Tuning a minibinder against a bacterial DUF1214 domain-containing protein

The starting design was a 71-residue minibinder, modelled with a helix and several strands lying against its target, a bacterial DUF1214 domain-containing protein. Every structure and outcome here was predicted by computer, and none was measured in an assay.

Target sequence: MTAAPPVNNLQNGWNVITSGLGDYGTQYFLRAYTTKIGYGANQAVDAVYPNAAVDSEGQPFSGSHRYLLHFDADKMPPVEGFWSLTLYDKKGFLVANPINRYNLGSMKDLTYNADGSLDLLIQADAPADDRSNWLPSPPAGQGFELTFRMYYPKESVVSRSYVMPGVERLD

Starting binder sequence: GQEEAEAIAREVLEEVLEELEEEGYEYTLDPNVSVVRRGNELLFKFEPLVYRNGILLADIAVIVVVDDDDN

The predicted pose of the binder on its target:
């Protein structure tokens, strides 16, 4: 009765699916749709979608707390294409917020630290200064999950030698 | 070049968006597009916001890859 498939070991709170596009039922098509057209050819787009429901200490995400996802300069997500971080409520819907921001990503206008590292802030309240790296969470008392999408990931993602950094609770 | 490749990518995007509308969804789309070169390919990323009955459901990514040897 309790034999779950042993398909996923958490990496610092992330459930990493390395077989490409996951099957998330009817909402899969709505969250990510990828297609490829070349001059004379179509191909499926390779992608990996780590999902986290807990912080680096294994505690569920809540709008009551502030969180940091930090990438060292030499540990940026290894993609030839794009990466993004999206926040969903526990029902799988995007969360309305005052700035209509539903993801952060490699092609957004992010502020990088002087040493080339990157800090992404997940919290309900706007940060005091630069809001470029702020992903609004639900209000206090409401849970959420994060999906980190890597499109055209390099081999280290597929082989799992690249390890996702954990999402650190700040308070 | 990139202008021709983008036009191709937007035609593919139109087909995807038509399928969404046929399934009963509405969308909004920022007119700007993100593009990255990967060897001889251009990767275009569109991020429509998808609604149903006025309720925001999803932020999806439509990635179109166009072969572009000349630029």
């Amino acid at each position: 009765m309790t034999a779950a498939p042993p398909v996923n070991n958490l990496q610092n709170g992330w459930n990493v699916i390395t077989s490409g596009l996951g099957d998330y039922g009817t909402q899969y098509f709505l969250r990510a749709y990828t297609t490829k057209i070349g001059y004379g050819a179509n191909q499926a787009v390779d992608a990996v979608y780590p999902n986290a429901a807990v912080d680096s200490e294994g505690q569920p995400f809540s709008g009551s707390h502030r969180y940091l996802l930090h990438f060292d300069a030499d540990k940026m997500p290894p993609v030839e294409g794009f990466w993004s971080l999206t926040l969903y409520d526990k029902k799988g819907f995007l969360v309305a917020n005052p700035i209509n921001r539903y993801n952060l990503g490699s092609m957004k206008d992010l502020t990088y630290n002087a040493d080339g590292s990157l800090d992404l802030l997940i919290q309900a309240d706007a940060p005091a200064d630069d809001r470029s790296n702020w992903l609004p969470s639900p209000p206090a008392g409401q849970g959420f999950e994060l999906t980190f999408r890597m499109y055209y990931p390099k081999e280290s993602v597929v082989s799992r030698s690249y390890v996702m950094p954990g999402v650190e609770r700040l308070d | 070049g990139q202008e021709e490749a983008e036009a191709i990518a937007r035609e593919v995007l139109e087909e995807v968006l038509e399928e969404l509308e046929e399934e009963g969804y509405e969308y909004t789309l920022d007119p700007n597009v993100s593009v990255v070169r990967r060897g001889n390919e251009l990767l275009f990323k569109f991020e429509p916001l998808v609604y149903r009955n006025g309720i925001l459901l999803a932020d999806i990514a439509v990635i179109v890859v166009v072969d572009d040897d000349d630029n």

The binder's fifth strand formed backbone hydrogen bonds with target Y33, T35 and I37, while its helix rested on target Y33, I37 and Y39. The second and third strands covered target F82 and Y152. Binder L49, L56 and L57 met a hydrophobic patch made of target F93, L94 and Y102. Each variant was built on the best design so far, called the reference, and compared with it.

The first variant combined I8A, E41L and D59N. Helix residue I8 had touched target Y39, third-strand E41 had formed a salt bridge with target K36, and fifth-strand D59 had contacted target L94 and hydrogen-bonded to target N103. Set against the reference, its predicted binding was far inferior. No reliable complex emerged. Losing both polar pairings and hydrophobic bulk may have been responsible.

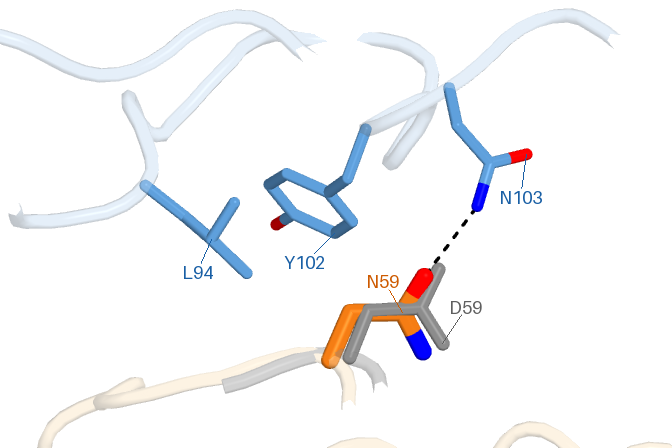
D59N is shown near target L94, Y102 and N103, with the old side chain gray, the new one orange and target residues blue. Only one of the repeated predictions is pictured each time, with dashes for its possible hydrogen bonds; the text goes by what most predictions agree on, which may be fewer bonds.

Next, L43A and A58E were examined. Third-strand L43 had rested against target F82 and Y152, while fifth-strand A58 had grazed target L94. Predicted binding was greatly diminished, and the binder could not be placed with confidence. Alanine may have left the aromatic rings uncovered, or glutamate may have brought charge too near a nonpolar surface.

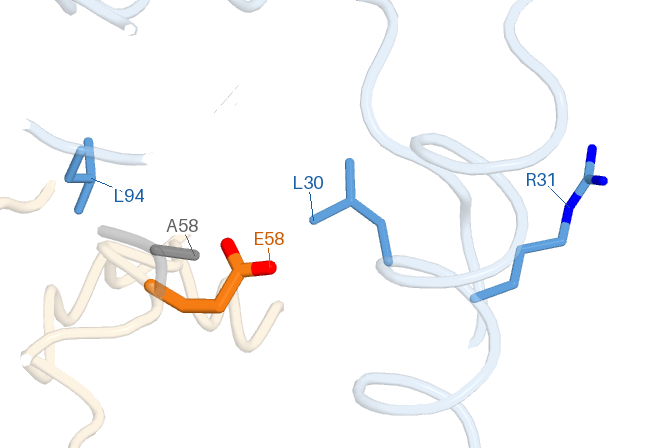
A58E is shown with target L30, R31 and L94.

Another variant carried E19D, Y25P and V36A. Neither helix residue E19 nor loop residue Y25 had kept contact with the target, whereas second-strand V36 had touched target F82 and M107. The substitutions appeared to impair modelled binding, and left the pose uncertain. Either lost hydrophobic contact or a loop constrained by proline could have contributed.

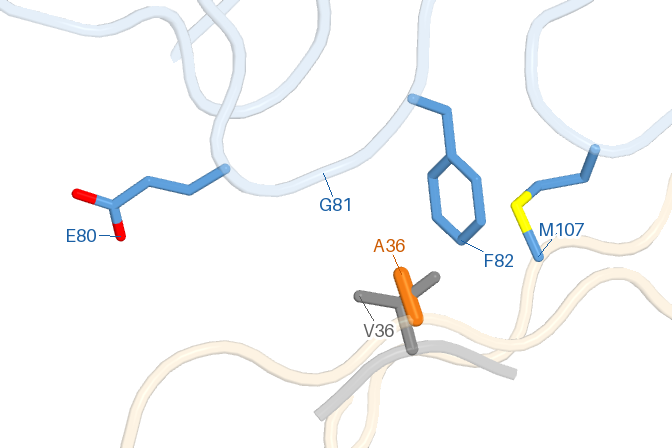
V36A is shown with target E80, G81, F82 and M107.

L43F and D59H put rings in place of the leucine against target F82 and Y152 and the aspartate bonded to target N103. This variant was predicted to bind far worse. It gave no dependable structure, so a poor fit of the rigid rings remained only a possibility.

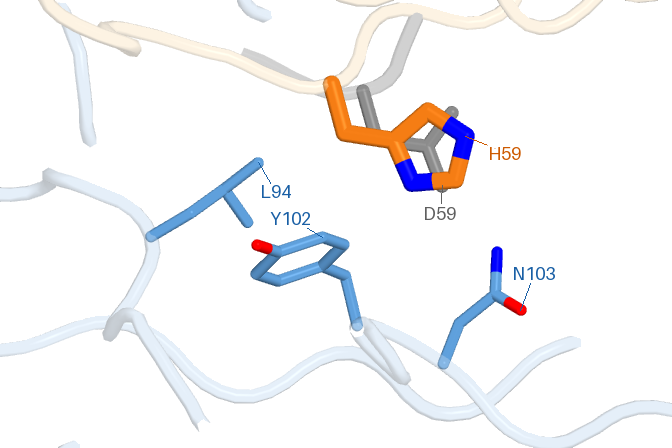
D59H is shown with target L94, Y102 and N103.

L56E, A58G and V66I all altered the fifth strand. L56 had lain against target L94 and Y102, A58 had brushed target L94, and V66 had shared a backbone hydrogen bond with target I37. The computed binding outlook was strongly negative, with no clear placement. Glutamate probably suited the hydrophobic patch poorly, and glycine may have loosened the strand.

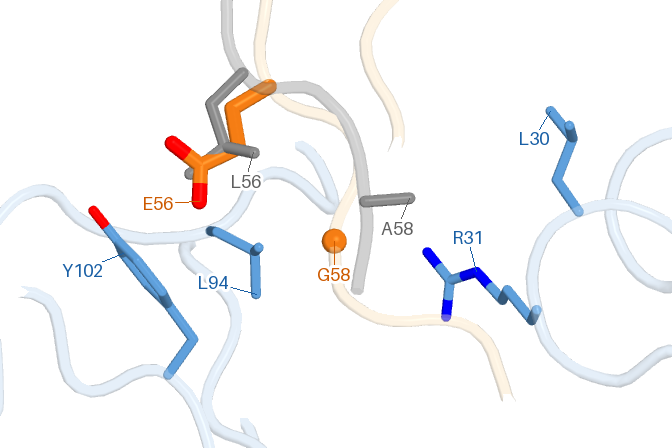
L56E and A58G are shown with target L30, R31, L94 and Y102.

I8L, V16A and R38A followed. On the helix, I8 and V16 had touched target Y39 and Y33, respectively. Second-strand R38 had leaned on target Y152 and formed a salt bridge with target E80. Compared with the reference, predicted binding was inferior. The pose was unresolved, but alanine could not supply the salt bridge and offered less surface to either tyrosine, which may explain the decline.

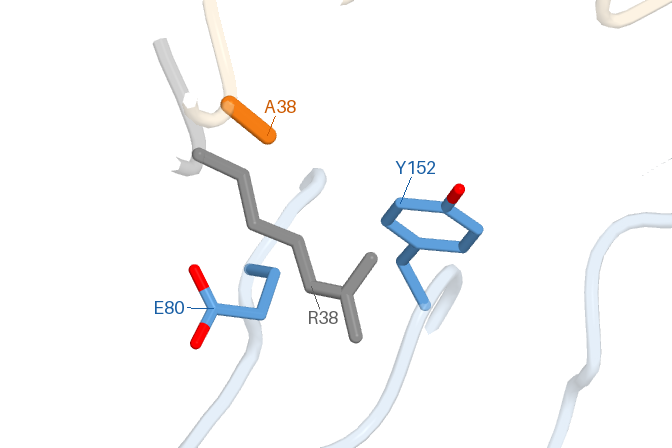
R38A is shown with target E80 and Y152.

Y25F, K45L and V66S were examined together. Y25 had made no lasting target contact, third-strand K45 had lain against target F82, and the V66 backbone had bonded to target I37. Predicted binding was enhanced, and this variant became the reference. L45 and S66 kept those contacts, while F25 stayed off the target. The binder shifted, bringing I55 against target F93 and adding backbone bonds from L56 to target L94 and from I60 to target Y33. E47 lost its bond to target N103, and I63 left target Y151. Leucine plausibly suited the ring of target F82 better than lysine, although its effect was not isolated.

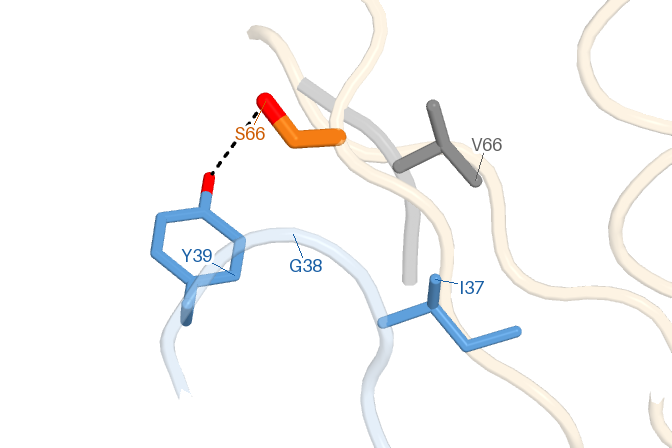
V66S is shown with target I37, G38 and Y39.

Then came Q2R, V12S and L49V. On the helix, Q2 had lacked a steady partner and V12 had touched target I37, while fourth-strand L49 had met target Y102. The set appeared to improve modelled binding and was carried forward. R2 remained free, the smaller S12 and V49 kept the same partners, and L56 gained contact with target A96. Reduced bulk may have let the binder settle more closely, though the contacts gave little explanation.

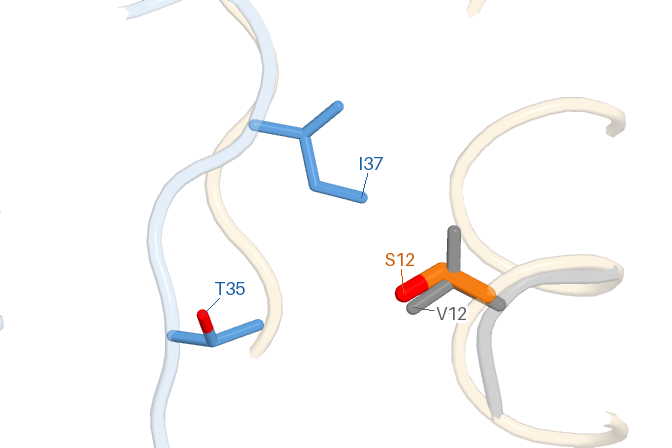
V12S is shown with target T35 and I37.

L13M was paired with V62T. Helix residue L13 had skimmed target Y33. Fifth-strand V62 had touched target Y151 and made backbone bonds with target Y33 and T35. The variant was predicted to bind worse. M13 held no steady contact, and T62 stayed against target Y151 but lost the backbone bonds. I60 also lost its bond to target Y33, and R38 switched its salt bridge from target E80 to D46. Disturbed strand pairing was a likely cause.

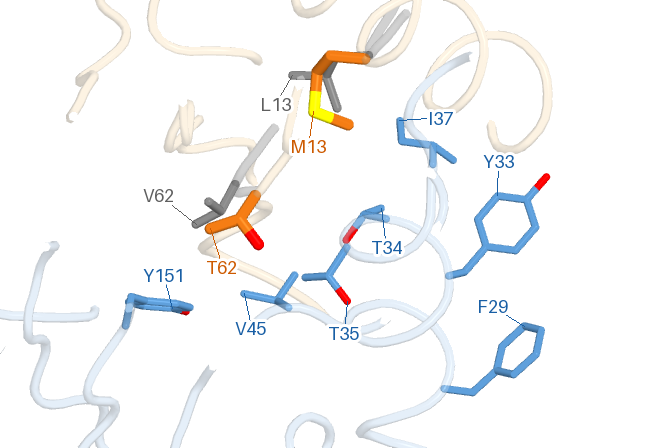
V62T and L13M are shown with target Y33, T35, Y151 and neighbouring residues.

I55L, L56R and A58F changed the fifth strand. I55 had contacted target F93, L56 had covered target L94, A96 and Y102, and A58 had touched target R31. The computed binding outlook was negative. Yet those contacts survived, R56 added a hydrogen bond to target Y102, and F58 spread across target F29 through A32. The contacts did not explain the loss, although partly burying arginine's charge may have been costly.

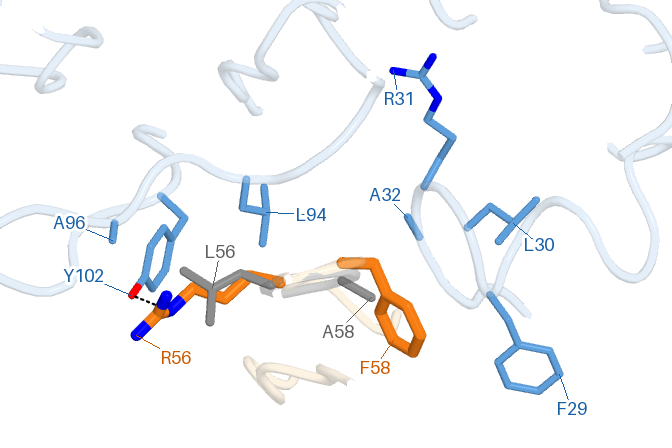
L56R and A58F are shown with target F29 through A32, L94, A96 and Y102.

V49S and L57T introduced hydroxyl groups where V49 had touched target Y102 and fifth-strand L57 had touched target F93. Set against the reference, predicted binding was far inferior. S49 lost steady contact, T57 only grazed target L94, and L56 parted from target A96. The short polar side chains probably covered this aromatic surface too poorly.

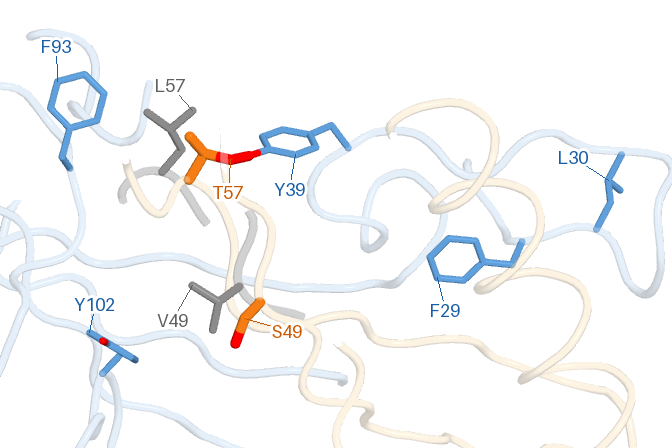
L57T and V49S are shown with target residues including F93 and Y102.

L13F and L56D were examined next. L13 had lightly touched target Y33, while L56 had combined a backbone bond to target L94 with contacts on target L94, A96 and Y102. Predicted binding was sharply diminished, and no trustworthy pose was found. A short, charged aspartate seemed ill suited to that patch, though the bulkier helix residue could also have interfered.

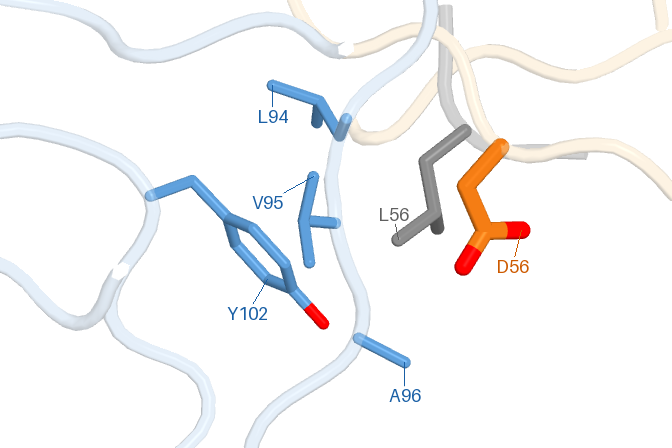
L56D is shown with target L94, V95, A96 and Y102.

L13R and L56A replaced the same leucines, one beside target Y33 and the other on target L94, A96 and Y102. The pair appeared to impair modelled binding severely, again leaving the placement uncertain. Alanine added no charge at position 56, so lost hydrophobic bulk may have mattered, but arginine in the helix was another possible cause.

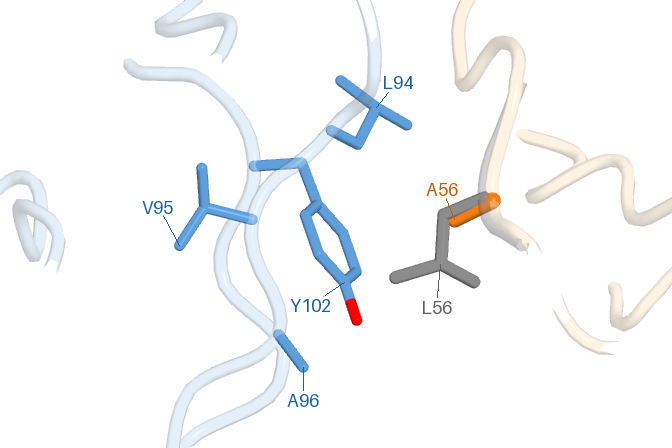
L56A is shown with target L94, V95, A96 and Y102.

D59Q came with S66V, which restored the starting valine. D59 had touched target L94 and Y102 and hydrogen-bonded to target N103. S66 had touched target Y39 and made a backbone bond with target I37. The variant was predicted to bind better and became the reference. Q59 only brushed target Y88, L94, Y102 and N103, and V66 only brushed target I37. However, the binder moved: E47 regained its bond to target N103, L57 formed a backbone bond with target L94, and I60 met target Y33. Some contacts elsewhere were lost, but the gain may have come from this overall repositioning.

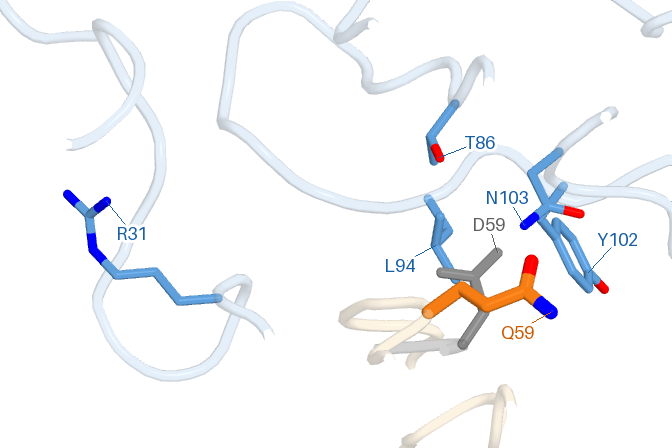
D59Q is shown with target R31, T86, L94, Y102 and N103.

I8V was combined with R38D. By then I8 had no persistent target contact, whereas R38 still lay against target Y152 and paired with target E80. The computed binding outlook was negative. V8 remained out of contact, and D38 placed a negative charge close to target E80. Turning an attraction into a repulsion was the likeliest reason.

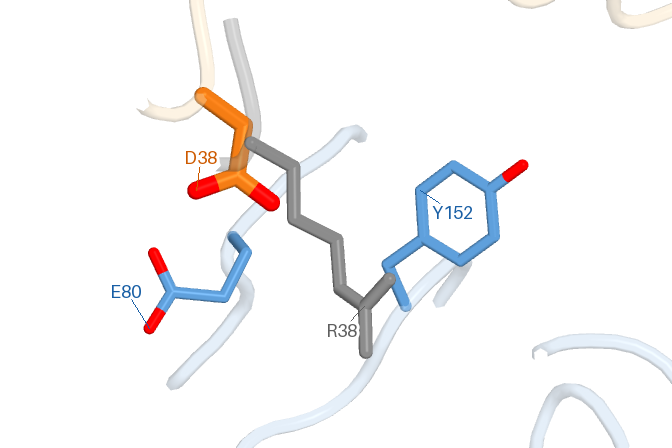
R38D is shown with target E80 and Y152.

Another variant joined V16I, L56P and Q59D. V16 had touched target Y33, L56 had covered target L94, A96 and Y102, and Q59 had made only glancing contacts. Compared with the reference, predicted binding was inferior. I16 and P56 kept the same partners and D59 hydrogen-bonded to target T86, Y88 and N103, but A58 left target L30. Proline may have strained the strand, or the new bonds may not have repaid the cost of stripping water from aspartate.

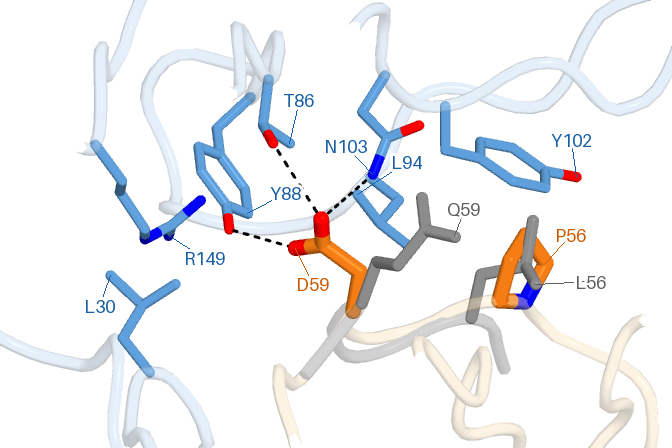
Q59D and L56P are shown with target residues including T86, Y88, L94, Y102 and N103.

S12V, E41I and A58S were examined together. S12 had contacted target I37, E41 had grazed target Y39, and A58 had rested on target L30. Predicted binding was diminished. V12 met target Y39 instead, I41 skimmed target A41 and Y152, and S58 kept its contact while hydrogen-bonding to target Y88. Meanwhile V64, V65 and R38 lost their packing against target I37, K36 and Y152, respectively, which may have outweighed the added bonding.

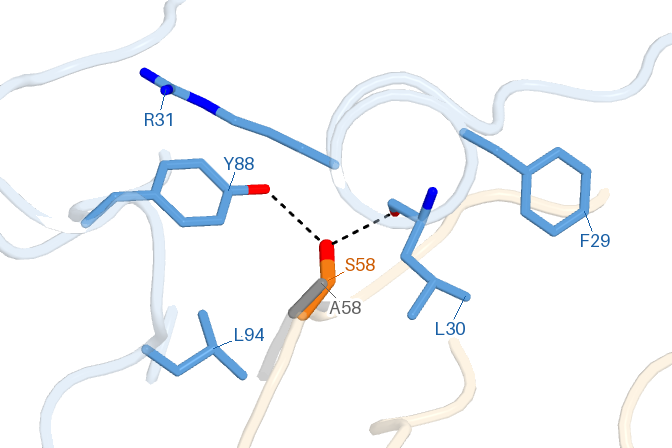
A58S is shown with target F29, L30, R31, Y88 and L94.

The best design overall was the reference produced by D59Q and S66V. It differed from the start by Q2R, V12S, Y25F, K45L, L49V and D59Q, had a confidently modelled interface, and was predicted to bind far better than the starting design.

Final binder sequence: GREEAEAIARESLEEVLEELEEEGFEYTLDPNVSVVRRGNELLFLFEPVVYRNGILLAQIAVIVVVDDDDN

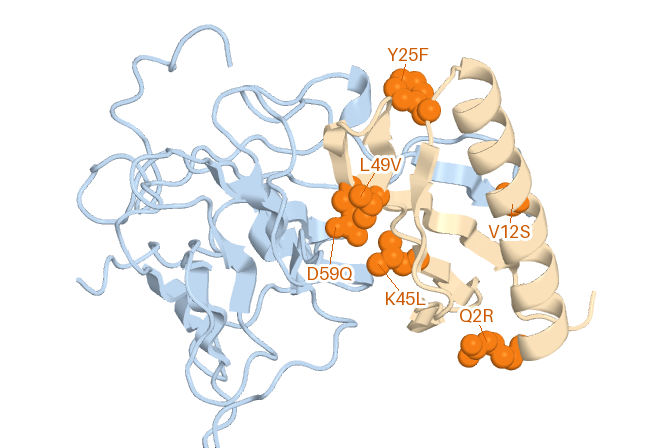
The whole final complex is shown with the target pale blue, the binder pale orange and side chains that differ from the start as orange spheres.

The predictions favored a binder whose fifth strand paired with the target backbone, through L57 to target L94 and through A61, I63 and V65 to target Y33, T35 and I37. Around that strand they favored aliphatic side chains on aromatic and nonpolar surfaces: V16 on target Y33, V36, L43 and L45 around target F82, V49 on target Y102, L57 on target F93, and L56 across target L94, A96 and Y102. The best design also matched charges, with R38 facing target E80 and E47 facing target K108, and held small residues at binder positions 12 and 58 and a neutral glutamine at 59.

The predictions disfavored an acid at binder position 38, charge, alanine or proline at 56, short polar residues at 49 and 57, and changes that disturbed the central strand pairing. Because substitutions always came in groups, each preference remained an inference. Added hydrogen bonds or contacts alone were no guarantee of better predicted binding.